Interviewer: How does an antibody grip a site that mixes acidic helices, exposed hydrophobic side chains and a positively charged loop? That is the problem posed by this DUF433 domain-containing protein from a Poribacteria bacterium.

The target is: MKKSMNKVNKMPKRTYKRVNLGKYIVADPYICHGKPTFKGTRKMVHCLIEAFESGFSIDELVDEAELPRAAIVEAIELAAKAVKKYYSVPYPKPKPIEEVIKEEAASSGGVTAGDKG

The starting antibody Fv, numbered sequentially along each chain, is: VH: DVQLQESGPSLVKPSQTLSLTCSVTGDSITSDSWSWIRKFPGNRLEYMGYVDSDGETYYNPSLKSRISITRDTSKNQYYLDLNSVTTEDTATYYCANFESKYWGQGTLVTVSA VL: DIVLTQSPATLSVTPGNSVSLSCRASQSTEDWVHWYQQKSHESPRLLIKYLLIRASGIPSRFRGRGRGTRFRLSINSVETEDFGMYFCQQAFSPPYTFGGGTKLEIK

Here is the predicted structure of the unmutated complex.
């Protein structure tokens, strides 16, 4: 759930840990409720990603959001990794080619479609 | 389809307490933070405060000694109490969720002798 | 307190033309700036959140932009339904404050 206003964070510092997510991006429990932000700012990474939906190019974001191009690229890479990690579903492993050939020789006709994952 | 609706008196006398209710439908009041915002004559907006999902409050310092925001989770309502009102408190009062996506229709409260 | 100054107070425009509304903050708000539209007899409507991002359902002719403490709301090819009041808000530092508004009216 996205907050429209910056709430005061009063959690004890030593109870929670900062997570470094890259050269430019950090998740700090004392900044923006632990949402990933660009280091040294309260600019949330997910807001930057949403700016593309609003029609901004990378070059425009370098200027308008005042971020290094490399930081924006890092944010995109982080988002892509998250999509792969959290939304992949279980898949059947492709059968080895030897098993497929053996099944064809037995005239069963069944061929399991391979997945290149 | 979250809906908010303000209710309460439209006329309050100076020195009395202004009390308003915001009724929320379509979502549980414990799943968001909820705000009171008012608009004075002349189009000036003031953020008054909020109550969060844990029941903790924030109040605008200009109102802190006079304002109270509370909620009743069983009725899915939250409330504004503003003490010791003056004619300068005449405004349209809005309830809204914290991100300001959903707003009530607003209720005009006039403070007059 | 962070003061938001909107200019001009009134902006007259012929439908079909484009306009840009100004909001200036007295100190840094980073990207914690929101824009609202309010038509006569209606509640405020969130247009732009976090400086740049259109709220759900807002037409693409609305675009937020800003650098430093200077923010602008652009409306490309103004439509008759766009006339009304426009407010900026900072949500960076309590107390959360609004600008004084710009009235967009037909020329």
């Amino acid at each position: 759930m996205k907050k429209s206003m910056n709430k005061v964070n009063k959690m004890p510092k030593r109870t929670y840990k900062r997570v470094n997510l890259g050269k430019y991006i950090v998740a700090d429990p004392y900044i923006c409720h632990g949402k990933p932000t660009f280091k040294g700012t309260r600019k949330m990474v997910h807001c930057l990603i949403e700016a593309f939906e609003s029609g901004f190019s990378i070059d425009e974001l370098v200027d308008e959001a005042e971020l290094p191009r490399a930081a924006i690229v890092e944010a995109i890479e982080l988002a892509a990794k998250a999509v792969k990690k959290y939304y992949s579903v279980p898949y059947p492993k492709p059968k080895p080619i030897e098993e497929v050939i053996k099944e064809e020789a037995a005239s069963s006709g069944g061929v399991t479609a391979g997945d290149k994952g | 389809d979250v809906q908010l609706q303000e209710s309460g008196p439209s006329l309050v006398k100076p020195s009395q307490t202004l009390s308003l209710t915001c009724s929320v439908t379509g979502d549980s009041i414990t799943s968001d933070s909820w705000s009171w915002i008012r608009k004075f004559p002349g189009n000036r907006l003031e953020y008054m405060g909020y109550v969060d999902s844990d029941g903790e409050t924030y109040y605008n310092p200009s109102l802190k000694s006079r304002i109270s925001i509370t909620r009743d989770t069983s009725k899915n309502q939250y409330y504004l109490d503003l003490n010791s009102v003056t004619t300068e408190d005449t405004a349209t009062y809005y309830c809204a969720n914290f991100e300001s996506k959903y707003w009530g229709q607003g209720t005009l409260v006039t403070v007059s002798a | 307190d962070i003061v938001l100054t909107q200019s001009p107070a009134t902006l007259s425009v012929t439908p079909g033309n484009s306009v840009s509304l100004s909001c200036r903050a007295s100190q840094s708000t980073e990207d914690w700036v929101h824009w609202y539209q309010q038509k006569s007899h209606e509640s405020p409507r969130l247009l732009i959140k976090y400086l740049l991002i259109r709220a759900s359902g807002i037409p693409s002719r609305f675009r937020g932009r800003g650098r430093g403490t200077r923010f602008r709301l652009s409306i490309n090819s103004v439509e008759t339904e766009d006339f009304g009041m426009y407010f900026c808000q900072q949500a960076f530092s309590p107390p959360y404050t609004f600008g004084g508004g710009t009235k967009l009216e037909i020329k």

Designer: Every structure and outcome here is a computer prediction, with nothing measured in a lab. In the starting model, the light chain carries the interface. Its CDR-L1 and CDR-L3 loops meet the target loop around Arg42, CDR-L2 lies against the helices, and framework arginines pair with target Glu60, Asp63 and Glu66.

Interviewer: The first candidate combines light-chain Tyr50→Met and Tyr96→Arg. Tyr50 rests against target Met44 and Cys47, while Tyr96 has no stable contact. What happens?

Designer: Predicted affinity is about the same, so the baseline stays. The pose shifts, Met50 touches only target Cys47, and Arg96 finds no lasting partner. A flexible hydrophobic side chain seems an adequate substitute for the ring.

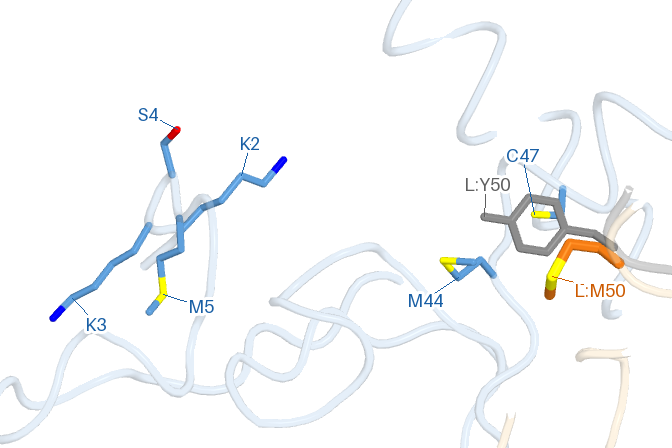
Light-chain Tyr50→Met near target Met44 and Cys47, with the old side chain gray, the new one orange and target residues blue. Dashes in these pictures mark polar contacts in a single prediction; the discussion ignores those that don't recur across predictions.

Interviewer: What about light-chain Tyr50→Asp with Arg54→Thr? Tyr50 has those same neighbors, and Arg54 packs and hydrogen-bonds with target Ser54.

Designer: Predicted affinity is far lower, and no reliable pose emerges. A carboxylate probably suits the methionine and cysteine surface poorly, and threonine lacks arginine's reach, but either mutation could be responsible.

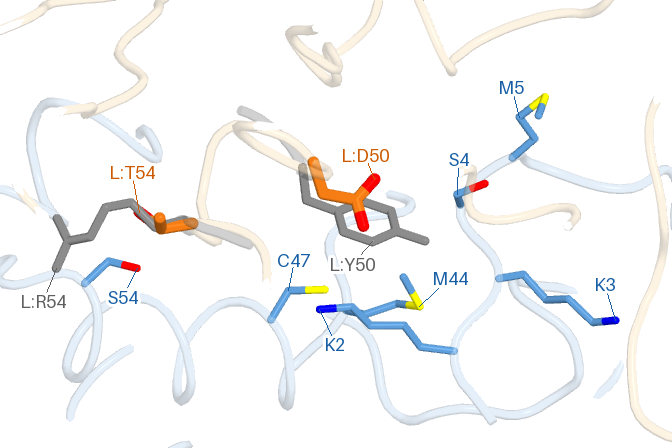
Light-chain Tyr50→Asp and Arg54→Thr, overlaid on the baseline pose, near target Met44, Cys47 and Ser54.

Interviewer: Light-chain Asp31 only grazes target Lys43. How does Asp31→Asn fare?

Designer: It is a much better predicted binder and becomes the baseline. Asn31 lightly brushes target Arg42, Lys43 and Cys47, and in the shifted pose light-chain Glu30 gains a hydrogen bond to the target's Lys43 backbone. Asparagine keeps the size but drops the charge, which may ease the approach to a largely acidic site.

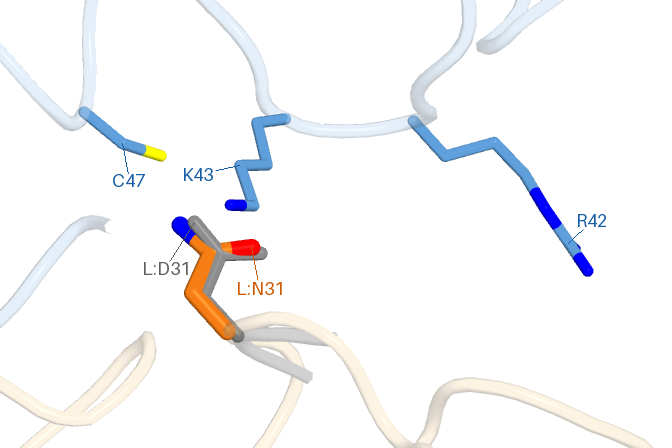
Light-chain Asp31→Asn near target Arg42, Lys43 and Cys47.

Interviewer: Light-chain Glu30 now lies against target Thr41 and Arg42 and hydrogen-bonds to the backbone of Arg42 and Lys43. What does Glu30→Asp do?

Designer: Predicted affinity hardly moves, and Glu30 stays. As the pose adjusts, Asp30 keeps the bond to target Arg42 and forms a salt bridge with Lys43, while light-chain Arg65 pairs with target Glu60. These gains may offset the contacts lost by shortening the side chain.

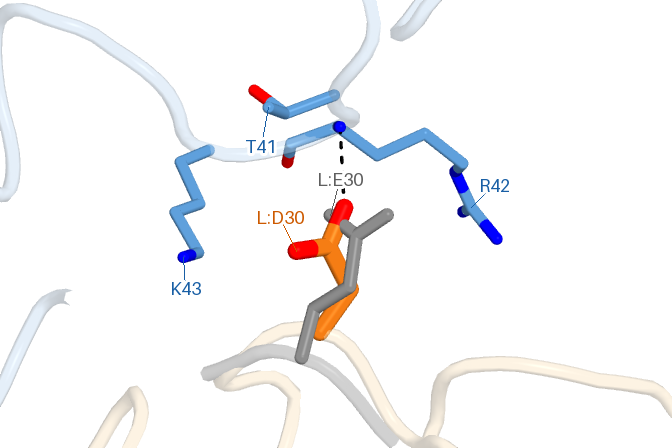
Light-chain Glu30→Asp near target Thr41, Arg42 and Lys43.

Interviewer: Take light-chain Lys49→Thr with Ile53→Leu. Lys49 just reaches target Glu50, and Ile53 sits on target Cys47, Glu50 and Ala51.

Designer: Predicted affinity decreases sharply. Thr49 has no stable contact, Leu53 keeps isoleucine's neighbors, and the shifted pose brings the heavy chain against target Met5 and Lys7. The contacts don't explain the drop or separate the mutations.

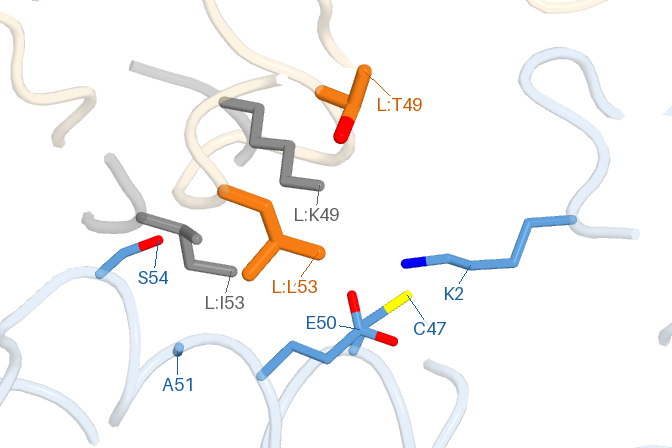
Light-chain Lys49→Thr and Ile53→Leu near target Cys47, Glu50 and Ala51.

Interviewer: And light-chain Asn31→His with Ile53→Phe? Asn31 skims the target around Lys43, while Ile53 covers that same helical patch.

Designer: This is a far poorer predicted binder, with no dependable pose. Phenylalanine may be too bulky against the helix, although the histidine could also contribute.

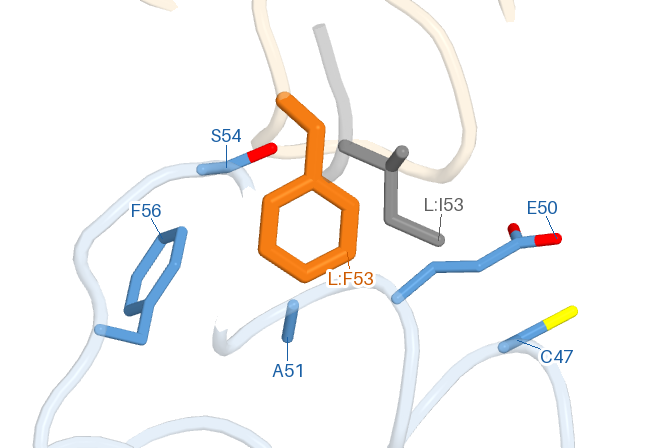
Light-chain Ile53→Phe near target Cys47, Glu50, Ala51 and Phe56.

Interviewer: Light-chain Leu52 nestles against target Phe56 and Glu64. What comes of Leu52→Ile?

Designer: It is predicted to be very harmful. Ile52 touches the same residues, but the pose moves. Light-chain Gly66 loses its backbone hydrogen bond to target Glu64, and light-chain Arg67 loses its salt bridge to target Asp63. Branching closer to the backbone probably changes how the loop seats, disturbing contacts elsewhere.

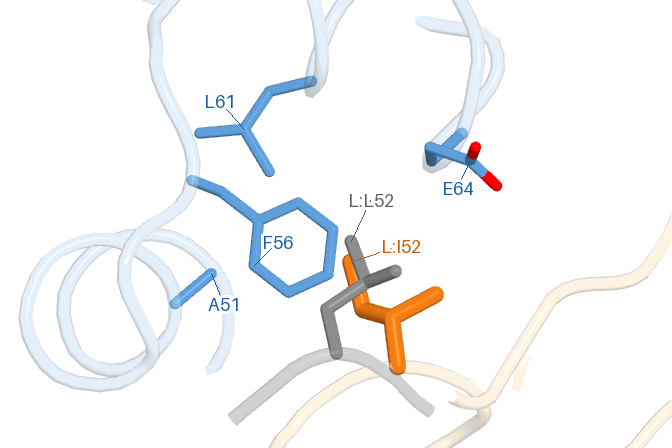
Light-chain Leu52→Ile near target Ala51, Phe56, Leu61 and Glu64.

Interviewer: Consider heavy-chain Ser53→Tyr with light-chain Phe92→Trp. Ser53 has no regular target contact, whereas Phe92 packs against target Arg42 and hydrogen-bonds to it through its own backbone.

Designer: Predicted affinity increases, and both mutations enter the baseline. Trp92 keeps those interactions and heavy-chain Tyr53 still has no partner. The pose shifts, costing light-chain Glu30 its bond to the target's Lys43 backbone. A broader ring plausibly supports arginine's flat, charged group better, but the tryptophan's share isn't isolated.

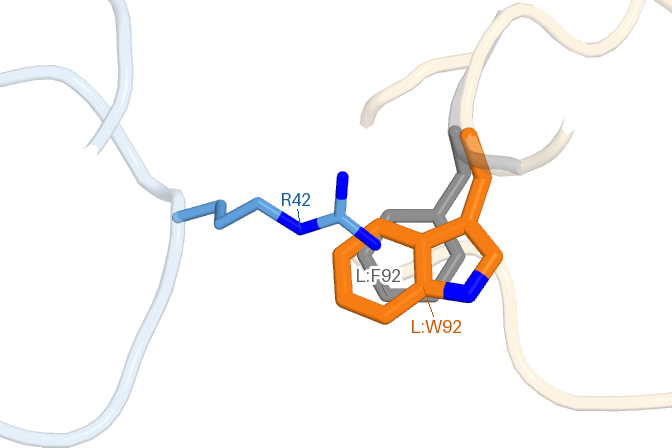
Light-chain Phe92→Trp beside target Arg42.

Interviewer: In this baseline, light-chain Glu30 touches target Thr41 and Lys43 and bonds to the Arg42 backbone. What does Glu30→Asp do here?

Designer: This time predicted affinity is lower. In a shifted pose, Asp30 again pairs with target Lys43, but it misses Thr41 and the Arg42 backbone. The earlier aspartate keeps that backbone bond and costs nothing overall, so the bond may matter more than the salt bridge.

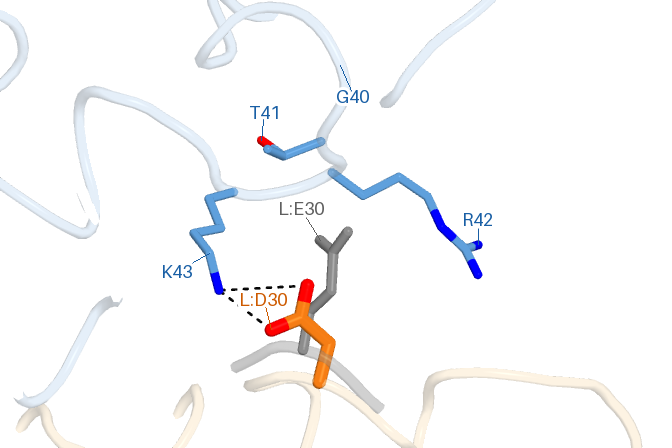
Light-chain Glu30→Asp near target Gly40, Thr41, Arg42 and Lys43.

Interviewer: What of light-chain Leu51→Ile with Arg54→His? Leu51 makes glancing contact with target Glu64, and Arg54 holds target Ser54.

Designer: Together they give a much poorer predicted binder. His54 still packs and hydrogen-bonds with target Ser54, but Ile51 has no stable contact. The pose shifts, light-chain Glu30 leaves target Thr41 and Lys43, and light-chain Gly66 loses its bond to target Glu64. Either mutation might reseat CDR-L2.

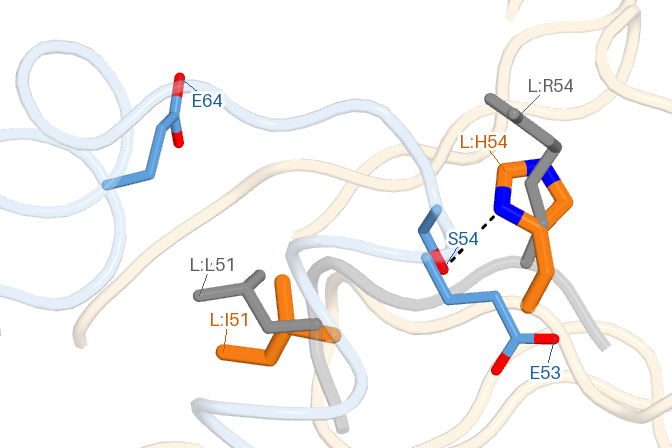
Light-chain Leu51→Ile and Arg54→His near target Glu53, Ser54 and Glu64.

Interviewer: Light-chain Lys49 currently forms a salt bridge with target Glu50. How does Lys49→Met turn out?

Designer: It is predicted to be harmless, with no gain, so the baseline stands. Met49 makes no lasting contact. Light-chain Ile53 slips off target Ala51, while light-chain Gly68 gains a backbone hydrogen bond to target Glu66. The salt bridge appears dispensable.

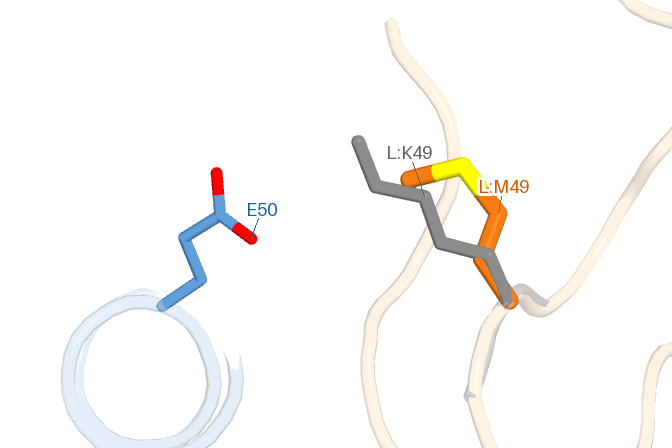
Light-chain Lys49→Met near target Glu50.

Interviewer: And light-chain Ile53→Lys, replacing the side chain that covers target Cys47, Glu50 and Ala51?

Designer: Predicted affinity decreases. Lys53 lies along target Glu50 and forms a salt bridge with target Glu53, but leaves Cys47 and Ala51. Light-chain Leu52 picks up target Ala51, and light-chain Lys49 loses its salt bridge. The new charge pair apparently cannot replace compact hydrophobic packing.

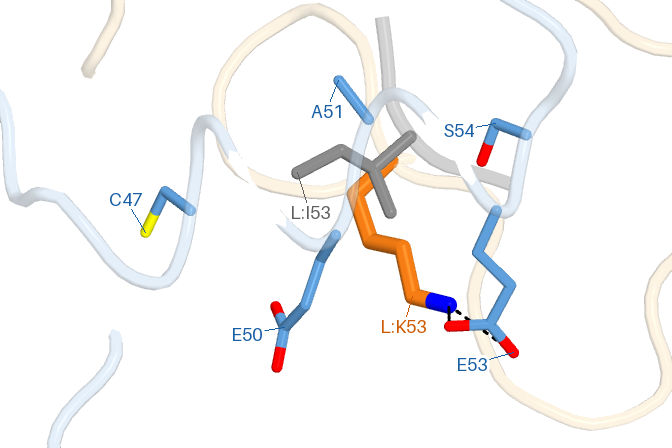
Light-chain Ile53→Lys near target Cys47, Glu50, Ala51 and Glu53.

Interviewer: Light-chain Leu52 still rests on target Phe56 and Glu64. What does Leu52→Ile do on this baseline?

Designer: Predicted affinity is again far lower. Ile52 keeps those neighbors, but the pose shifts and light-chain Glu30 loses its hold on target Thr41, Arg42 and Lys43. Both results suggest that leucine's shape helps position the whole interface.

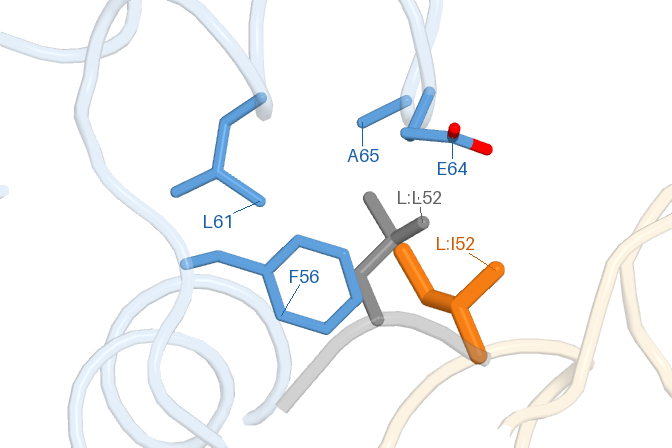
Light-chain Leu52→Ile near target Phe56, Leu61, Glu64 and Ala65.

Interviewer: What happens with light-chain Trp92→Gln, where the ring lies against target Arg42 and the backbone bonds to it?

Designer: The mutation is predicted to be severely harmful. Gln92 hydrogen-bonds to target Arg42 in an altered pose, but the packing and the backbone bond are gone. Since phenylalanine and tryptophan both keep them, an aromatic face is probably what this arginine needs.

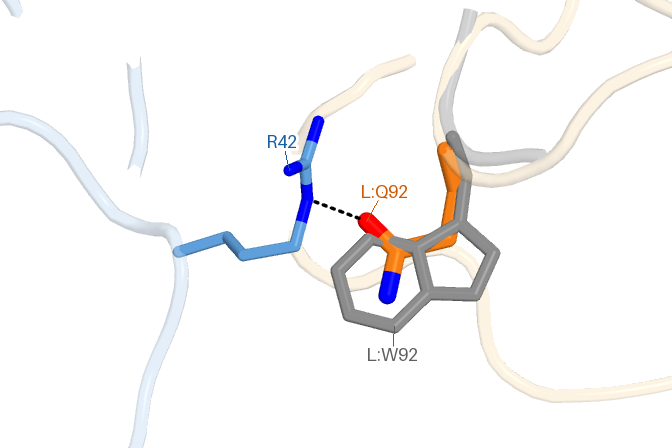
Light-chain Trp92→Gln beside target Arg42.

Interviewer: Another candidate joins light-chain Thr29→Leu and Ile53→Val. Thr29 has no stable target contact, and Ile53 sits on target Cys47, Glu50 and Ala51.

Designer: Predicted affinity is higher, and both mutations carry forward. Leu29 has no steady partner, while Val53 keeps target Glu50 and Ala51. Light-chain Leu52 gains target Ala65, although light-chain Lys49 and Gly66 lose their links to target Glu50 and Glu64. Valine may let CDR-L2 settle better, or leucine may reshape CDR-L1; the pair cannot tell us which.

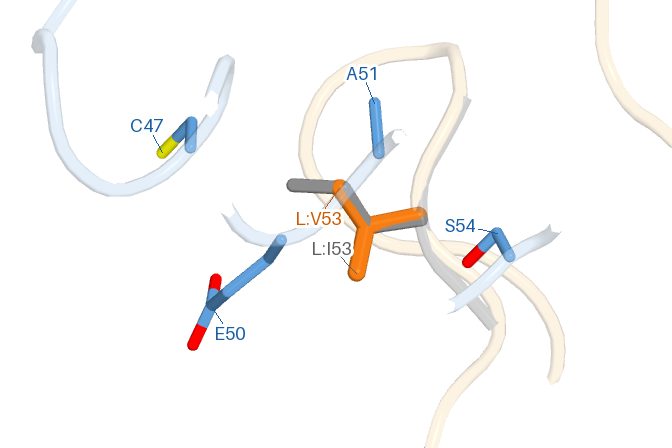
Light-chain Ile53→Val near target Cys47, Glu50, Ala51 and Ser54.

Interviewer: How about heavy-chain Phe98→Gly with light-chain Asn31→Leu? Phe98 has no consistent contact, and Asn31 brushes target Arg42, Lys43 and Cys47.

Designer: Predicted affinity is essentially unchanged, and neither is kept. Gly98 has no partner either, while Leu31 packs against target Lys43 and Ala65. The shifted pose trades contacts: light-chain Val53 gains target Cys47, for example, but light-chain Trp32 stops packing on target Arg42. The exchanges seem to cancel.

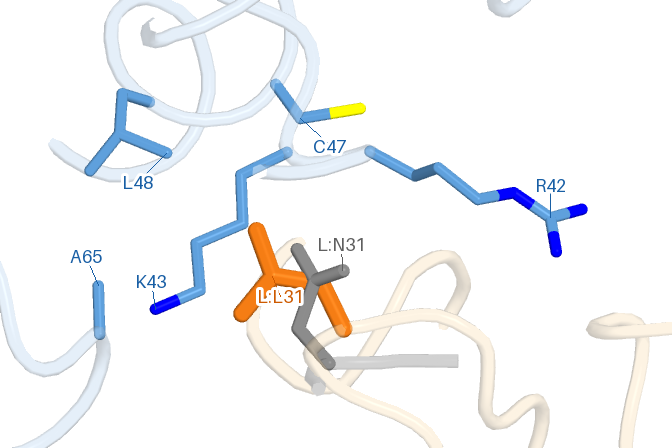
Light-chain Asn31→Leu near target Arg42, Lys43, Cys47, Leu48 and Ala65.

Interviewer: And light-chain Asn31→Trp alone, at that same lightly touching position?

Designer: It is neither a better nor a poorer predicted binder, so Asn31 remains. Trp31 reaches target Phe38, Lys43, Cys47, Leu48, Ala65 and Leu67 and hydrogen-bonds to the Ala65 backbone, while light-chain Val53 loses target Ala51. The contacts don't explain why so much packing adds nothing. With asparagine, leucine and tryptophan faring alike, losing aspartate's charge may be what counts.

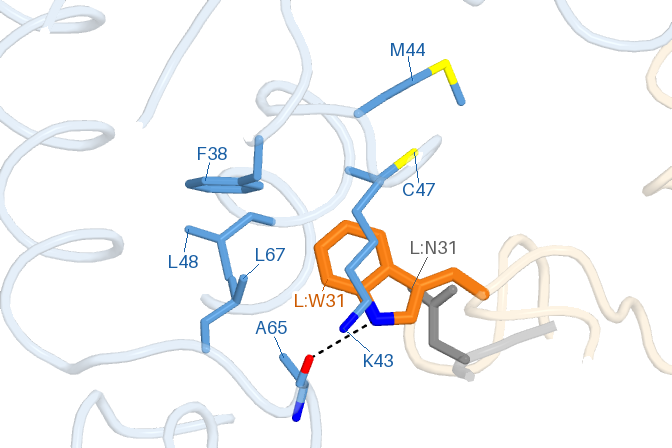
Light-chain Asn31→Trp near target Phe38, Lys43, Cys47, Leu48, Ala65 and Leu67.

Interviewer: Which design comes out best overall?

Designer: The one with light-chain Thr29→Leu, Asp31→Asn, Ile53→Val and Phe92→Trp, plus heavy-chain Ser53→Tyr. It is a far better predicted binder than the start, with a confidently modelled interface.

Its sequence is: VH: DVQLQESGPSLVKPSQTLSLTCSVTGDSITSDSWSWIRKFPGNRLEYMGYVDYDGETYYNPSLKSRISITRDTSKNQYYLDLNSVTTEDTATYYCANFESKYWGQGTLVTVSA VL: DIVLTQSPATLSVTPGNSVSLSCRASQSLENWVHWYQQKSHESPRLLIKYLLVRASGIPSRFRGRGRGTRFRLSINSVETEDFGMYFCQQAWSPPYTFGGGTKLEIK

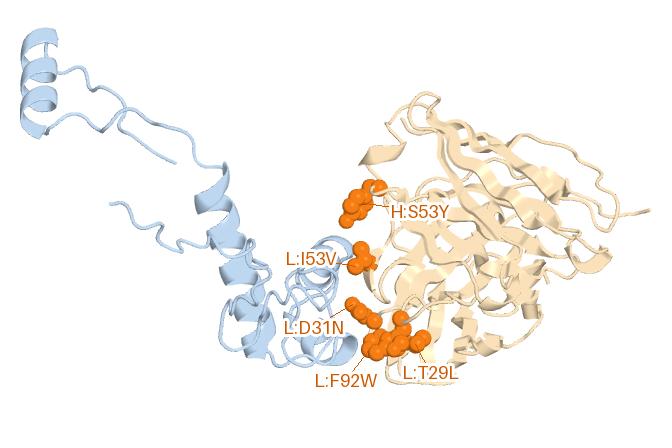
The whole final complex, with the target pale blue, the antibody pale orange and side chains that differ from the start as orange spheres.

Interviewer: So what does this target want from a binder?

Designer: The predictions favor a light-chain grip on both loop and helices. Around target Arg42, they favor an aromatic residue at light-chain position 92, with light-chain Glu30 and Trp32 hydrogen-bonding to the target backbone. Light-chain position 31 does best uncharged, with latitude in size.

On the helices, they favor light-chain Leu52 against target Phe56 and Glu64, a compact valine or isoleucine at light-chain 53, and tyrosine or methionine at light-chain 50. Light-chain Arg54 holds target Ser54, and both candidates that replace it fare poorly, though each carries another mutation. Light-chain Arg63, Arg65 and Arg67 complement target Glu60, Glu64, Asp63 and Glu66, but their individual worth is untested.

In the light chain, the predictions argue against aspartate at 31, isoleucine at 52, lysine at 53 and glutamine at 92, and against trading close packing or a backbone hydrogen bond for a new salt bridge.